Nanobody variants against a DUF192 domain-containing protein

A histidine on a strand, with a phenylalanine and a tryptophan in the loop just beyond it, marked the site studied on this DUF192 domain-containing protein from Xanthomonadales. All structures and binding effects described here were computed, and none was measured.

Target sequence: MRVGGIYRDDQCVVPCVWRAASWWERARGLLGRPALRQGEGLLIEPCASVHTFWMGYPIDLAFLDADDRVVRTCTGVLPWRARASRGACKTLELPVGALEALSLAPGDQCTWQAS

Starting nanobody (VHH) sequence: QVQLVESGGGLVQPGGSLRLSCAASGFTFDDYGLKFLGWFRQAPGQGLEAVAAINTRSGSTYYADSVKGRFTISRDNSKNTLYLQMNSLRAEDTAVYYCAAAGAGGGSGLGVVIYWGQGTLVTVSS

Backbone model:
């Protein structure tokens, strides 16, 4: 799984983001790894729907369209939930509190770039 | 064309029972990449809550604490159908129930929902 950063207006706003793009990466995610810390994230593509069935803690989510534009944000999504966004083709998982700390909102354009 | 179609919802009194069915077409439950079949529900004004799941390989079942001992998830692979037997129903079980087909959660636990059904309404009211 490749690692990179999320950039907004040419500024790196999340420096350590794993990208899950192959079938195996999307199915496995971050299996056996610690919870995401601030400055970390998981970008899943293609992905417009997620569930938190086996999560042990809340998370923040951003749904992105094909142009890397945020179309929906969900803060503090509890375990045993599902979230989706019509028009999304990528889902960004962040630690809880990250959306607020970054003021990440619908309309922002956020692009993953390999390190 | 992939579809998940729920049926069996309706109005039922507290303490009653319902059996929901979810017929799948366009894929089989052993498709590569599917790890779980599950039921989610959405009560008015709330987000989607996971209710129950079954592992497509092992057949292991998992339940939200609020439904343990009352609900049973099962499947019939020959009919390509997922079931939810709901017993001892309570007013708080009132919701639209959706079936879903999903990949496994990663180490962080976040999983991809690959297919959604259209939903079936269950109303538990005197």
């Amino acid at each position: 799984m490749r690692v990179g950063g999320i950039y907004r207006d040419d500024q790196c706003v999340v420096p350590c983001v794993w990208r899950a793009a192959s079938w195996w990466e999307r199915a496995r995610g971050l299996l056996g790894r610690p919870a995401l810390r601030q400055g970390e994230g998981l970008l899943i593509e293609p992905c417009a729907s997620v569930h938190t069935f086996w999560m042990g803690y809340p998370i923040d989510l951003a749904f992105l369209d094909a142009d890397d534009r945020v179309v929906r944000t969900c803060t503090g999504v509890l375990p045993w939930r599902a979230r989706a966004s019509r028009g999304a083709c990528k889902t960004l998982e962040l630690p809880v509190g990250a959306l607020e700390a970054l003021s990440l909102a619908p309309g922002d354009q956020c692009t993953w770039q390999a390190s | 064309q992939v579809q998940l179609v729920e049926s069996g919802g309706g109005l039922v009194q507290p303490g009653g029972s319902l059996r929901l069915s979810c017929a799948a077409s366009g894929f089989t439950f052993d498709d590569y990449g599917l790890k779980f079949l599950g039921w989610f529900r959405q009560a008015p004004g709330q987000g989607l809550e996971a209710v129950a799941a079954i592992n497509t390989r092992s057949g292991s079942t998992y339940y939200a604490d609020s439904v343990k001992g009352r609900f049973t998830i099962s499947r019939d692979n020959s009919k390509n159908t997922l079931y939810l037997q709901m017993n001892s129903l309570r007013a708080e079980d009132t919701a639209v129930y959706y079936c879903a087909a999903a990949g496994a959660g990663g180490g962080s636990g976040l999983g991809v929902v690959i297919y959604w059904g259209q939903g079936t309404l269950v109303t538990v009211s005197s």

Residues were numbered sequentially along each chain, without an antibody numbering scheme. Each variant was made from the best design so far, called the template, and compared with it. The starting nanobody, which could not be placed reliably on the target, was the first template.

G106->S and G107->R, made together in CDR3, scored far above the start. A defined complex appeared, with binder S106 resting against target L31 and the backbone of binder R107 hydrogen-bonded to that of target G56. Replacing two glycines may have steadied a very flexible loop. Both changes entered the template.

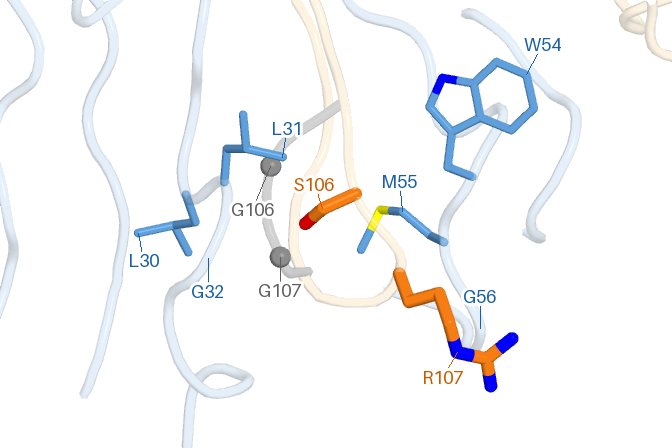
G106->S and G107->R near target L31, W54 and G56, with the old binder laid onto the new pose, old side chains gray, new ones orange and target residues blue. Only one of the repeated predictions is pictured each time, with dashes for its possible hydrogen bonds; a bond that most other predictions lack is treated as absent in the text.

G105->Y in CDR3 scored about level with the template and was not kept. The glycine had only grazed target L31, H51 and W54, whereas the tyrosine lay against W54. Binder S108 gained a hydrogen bond to target E93, but the loop lost backbone bonds to target H51 and A27, and binder R107 approached the like-charged target R33. Gains and losses apparently cancelled.

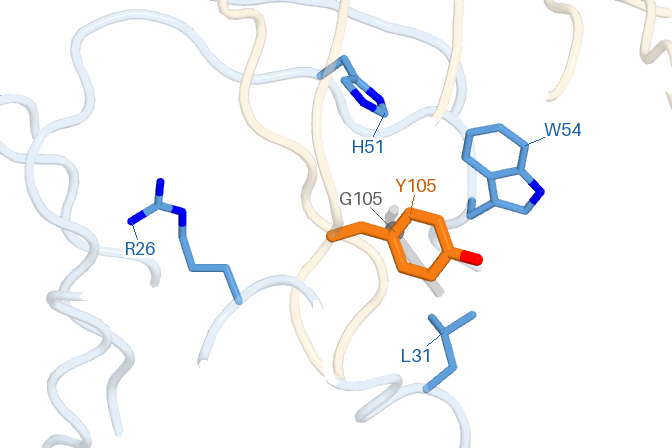
G105->Y with target R26, L31, H51 and W54.

With V113->E in CDR3, the nanobody was expected to be a far weaker binder. The valine had paired its backbone with target S49 and lain along the strand from S49 to H51. The glutamate variant had no dependable placement, suggesting that this snug position suited a compact, nonpolar side chain better than a charge.

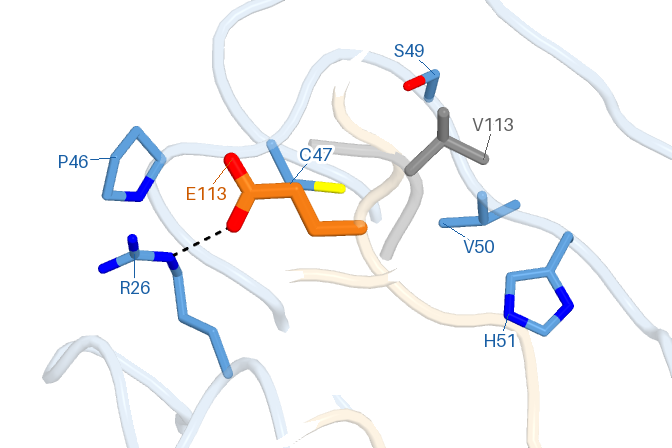
V113->E with target C47, S49, V50 and H51.

The CDR3 pair G109->V and V113->A scored far below the template. Binder G109 had only brushed target L30, M55, Y57 and E93, while binder V113 had covered the target strand, and the variant gave no trustworthy complex. Alanine may have been too small for that surface, but the two effects could not be separated.

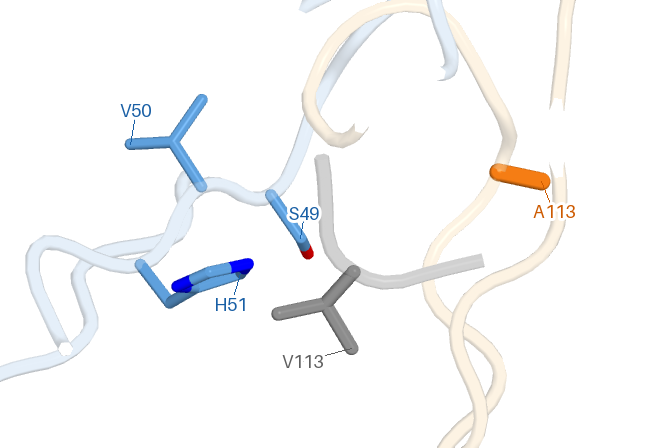
V113->A with target S49, V50 and H51, the variant laid onto the template's pose.

G109->P alone was predicted to bind far more weakly. The glycine had little direct contact to lose, yet the binding mode became uncertain. Proline restricts the backbone and removes its amide hydrogen, so it may have prevented the turn that CDR3 made here.

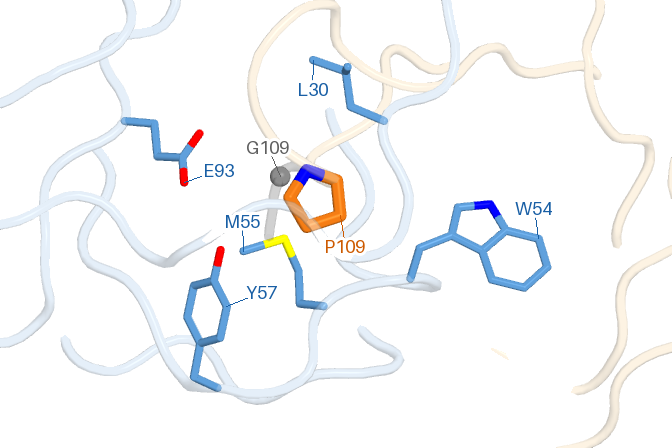
G109->P with target L30, M55, Y57 and E93.

S108->N in CDR3 scored below the template. The serine had hydrogen-bonded to the backbone of target R33, touched target A35 and bonded through its own backbone to target Y57. Asparagine traded these for a backbone pairing with target W54, and binder R107 lost its bond to target G56. The longer side chain probably displaced this stretch of loop.

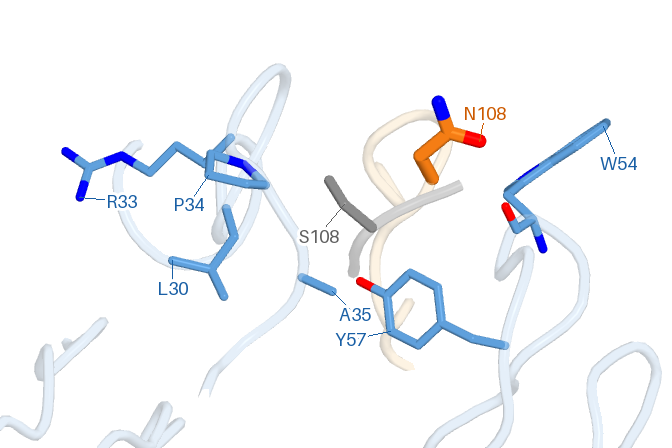
S108->N with target R33, A35, W54 and Y57.

For R107->S, the prediction was a far weaker binder. Arginine's backbone bond to target G56 gave way to a complex with no settled arrangement. Arginine therefore mattered with binder S106 in place, although a backbone contact did not explain why serine could not substitute.

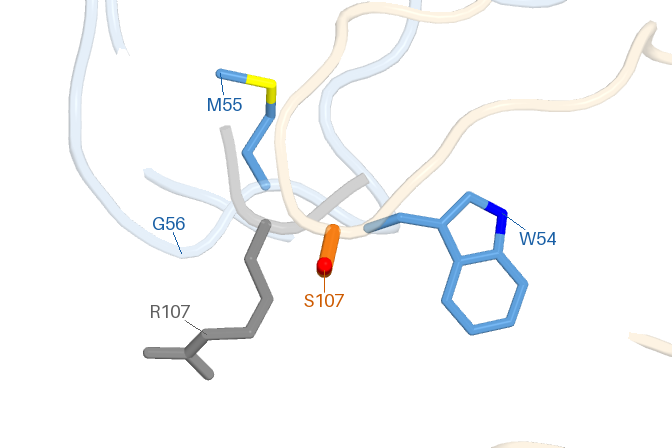
R107->S with target W54, M55 and G56.

G103->N in CDR3 scored above the template. Asparagine preserved the glycine's backbone hydrogen bond to target H51, added a bond to the backbone of target R26 and leaned on target A27. This short polar reach to the helix seemed to outweigh the contacts lost by binder A104, S108 and V112. The change was carried forward.

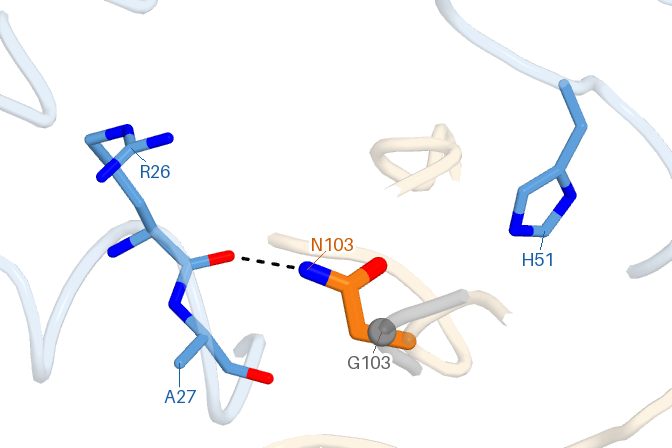
G103->N with target R26, A27 and H51.

A53->W in CDR2 scored far below the new template. Both side chains met target F53, but with tryptophan the nanobody shifted. In its framework, F40 left target H51 and L48 lost its backbone pairing with target A82, while contacts formed with target A84 and R86. The large ring probably pushed the framework out of position.

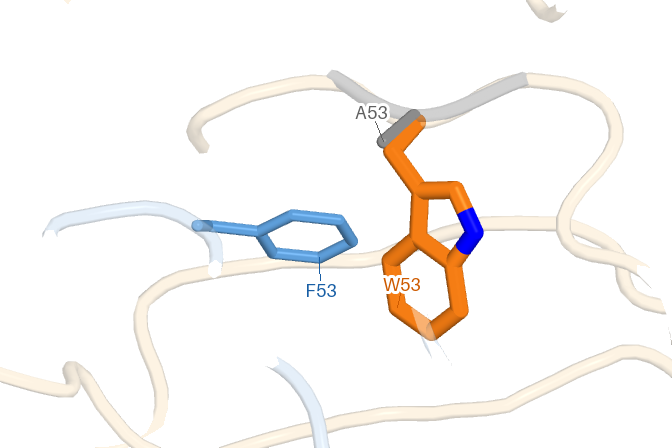
A53->W with target F53, the old binder laid onto the new pose.

Combining F36->S in CDR1 with N103->F in CDR3 gave a variant expected to be a far weaker binder. Binder F36 had nestled against target H51, F53 and W54, and binder N103 had bonded to target R26 and H51. No reliable complex remained. Loss of the aromatic packing, loss of the polar side chain or both could have been responsible.

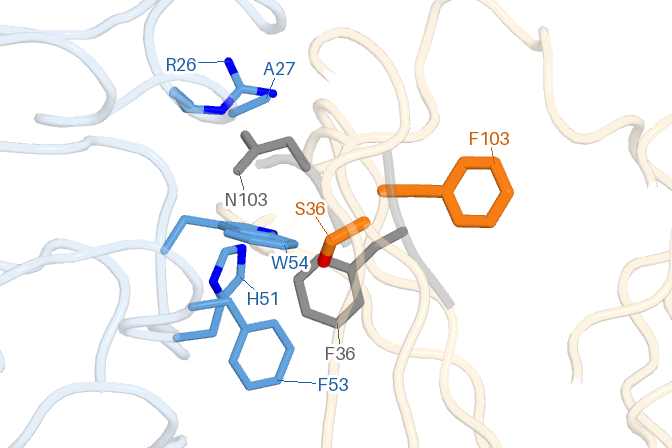
F36->S and N103->F with target R26, A27, H51, F53 and W54.

Y62->R in CDR2 with G109->D in CDR3 left predicted binding about unchanged. Arginine kept the tyrosine's contacts with target F53 and W54 and also reached W80. Aspartate, where glycine had made only glancing contact, bonded to the backbone of target L30 and G32. The extra contacts brought no net gain, and one change may have masked the other. Neither was kept.

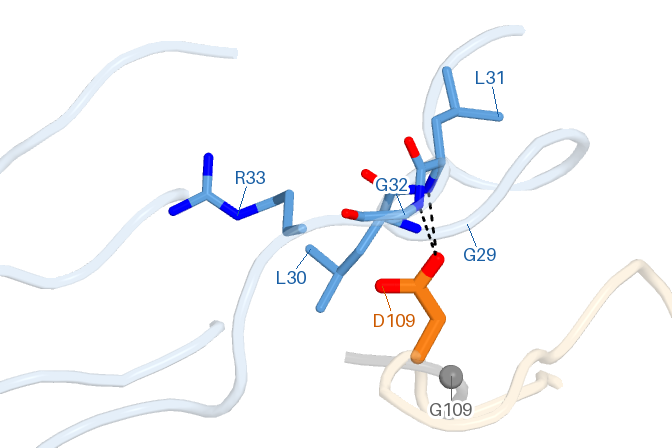
G109->D with target L30, L31, G32 and R33.

The G109->H variant was expected to be a stronger binder. Where glycine had skimmed target L31, W54 and M55, histidine settled against target L30, L36 and E93 and hydrogen-bonded to E93 and the backbone of P34. A ring with polar nitrogens plausibly suited this partly greasy, partly acidic pocket. Binder A104 and L110 gained backbone bonds to target W54 and E93, respectively, though binder F36 and L48 gave up some contact. This variant became the template.

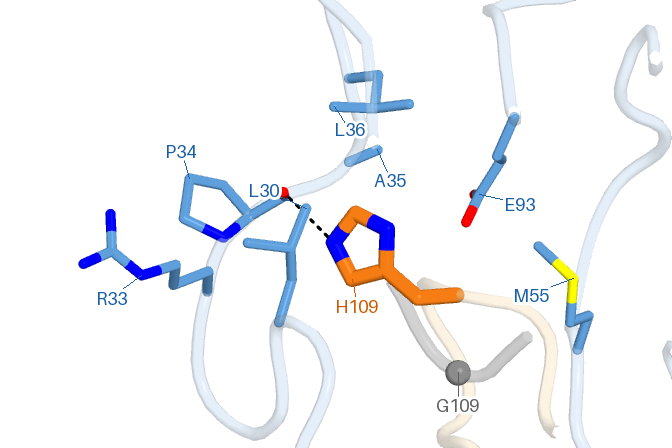
G109->H with target L30, P34, L36 and E93.

G111->P in CDR3 scored far below that template. The glycine had paired backbone to backbone with target H51, and with proline the nanobody could not be positioned with confidence. Proline's ring and missing amide hydrogen were probably incompatible with such close pairing.

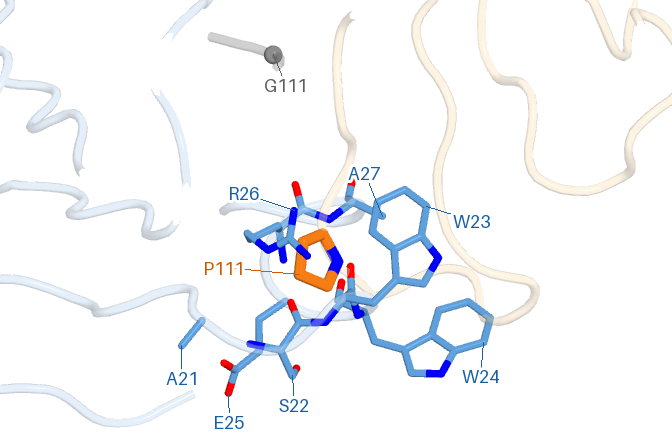
G111->P with target W23, R26 and A27, the variant laid onto the template's pose.

With S106->M, a weaker binder was predicted. In this template the serine lay at the fringe of target L31, W54 and M55. Methionine made fuller contact with L31, but binder R107 lost its backbone bond to target G56, suggesting that the bulk disturbed the neighbouring backbone.

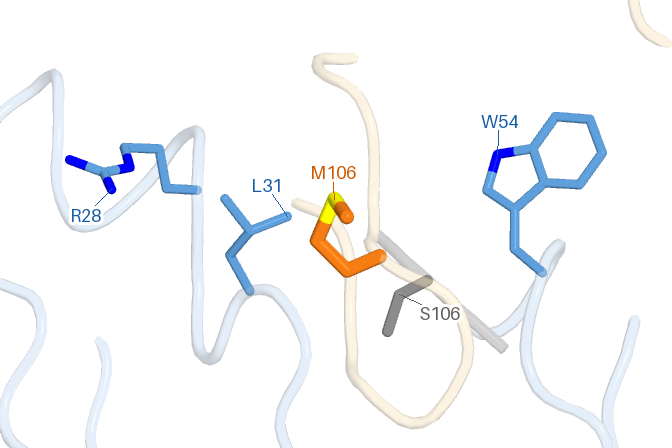
S106->M with target R28, L31 and W54.

Together, A53->Y and H109->W scored far below the template. Tyrosine still met target F53. Tryptophan kept the bond to target P34 and reached target W18 and L42, but lacked histidine's bond to target E93. Binder L48 and A50 also lost their backbone pairing with target A82 and W80. That resembled the effect of A53->W and suggested crowding at binder position 53, though neither change was tested alone.

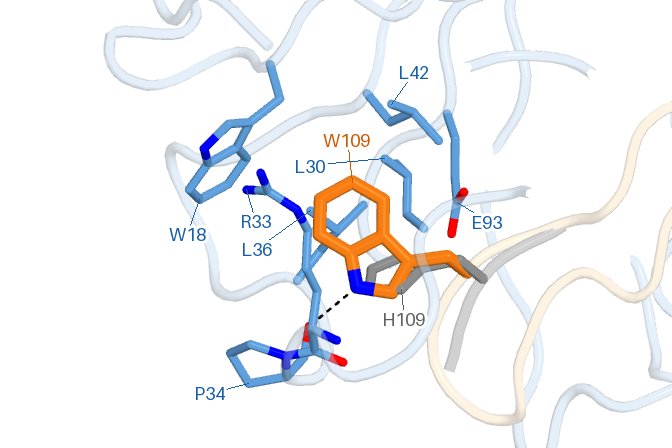
H109->W with target W18, L30, P34, L36, L42 and E93.

G111->Y was expected to make a far weaker binder. The glycine's backbone bond to target H51 was replaced by no convincing arrangement at all. Tyrosine retains an amide hydrogen, so limited room or a need for glycine's flexibility best fitted both this result and the proline one.

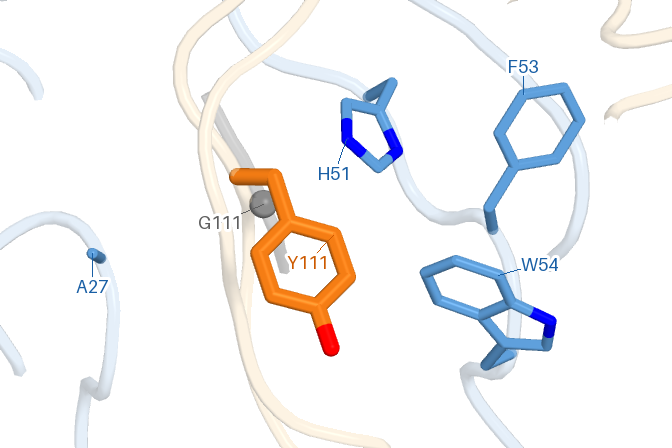
G111->Y with target A27, H51, F53 and W54.

The best design overall carried G103->N, G106->S, G107->R and G109->H. It scored far above the start, and its interface was predicted with confidence.

Final sequence: QVQLVESGGGLVQPGGSLRLSCAASGFTFDDYGLKFLGWFRQAPGQGLEAVAAINTRSGSTYYADSVKGRFTISRDNSKNTLYLQMNSLRAEDTAVYYCAAANAGSRSHLGVVIYWGQGTLVTVSS

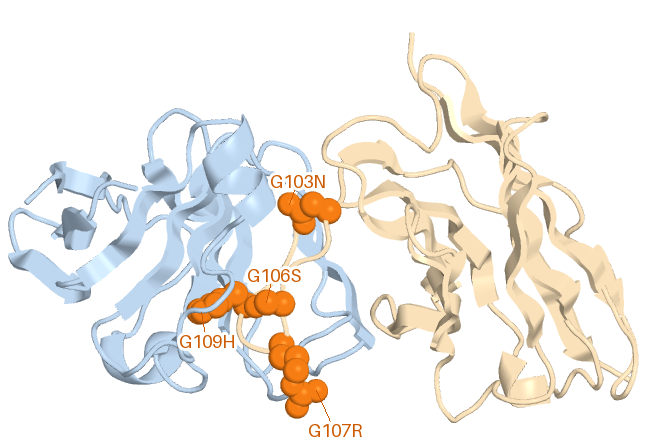
The whole final complex, with the target pale blue, the binder pale orange and the side chains that differ from the start as orange spheres.

The predictions favored a CDR3 that paired its backbone with the target strand from S49 to H51, using glycine at binder position 111 and a compact, nonpolar valine at 113. Nearby, binder L110 covered target V50 and I59, and binder V112 covered target I44 and C47. Polar side chains helped where they found partners: asparagine at 103 for the backbone of target R26, and histidine at 109 for the pocket of target L30, P34, L36 and E93. Between them, the preferred loop had arginine at 107 flanked by small serines.

The rest of the modelled interface gathered binder F36, A50, A53 and Y62 around target F53, while framework L48 and A50 paired with the backbone of target A82 and W80. This face appeared to need a small side chain at binder position 53. The changes to avoid, by these predictions, were large aromatics at 53, proline at 109, proline or bulk at 111, a negative charge at 113, loss of the arginine at 107, and longer side chains at 106 or 108 that gained a local contact at the cost of an existing backbone bond.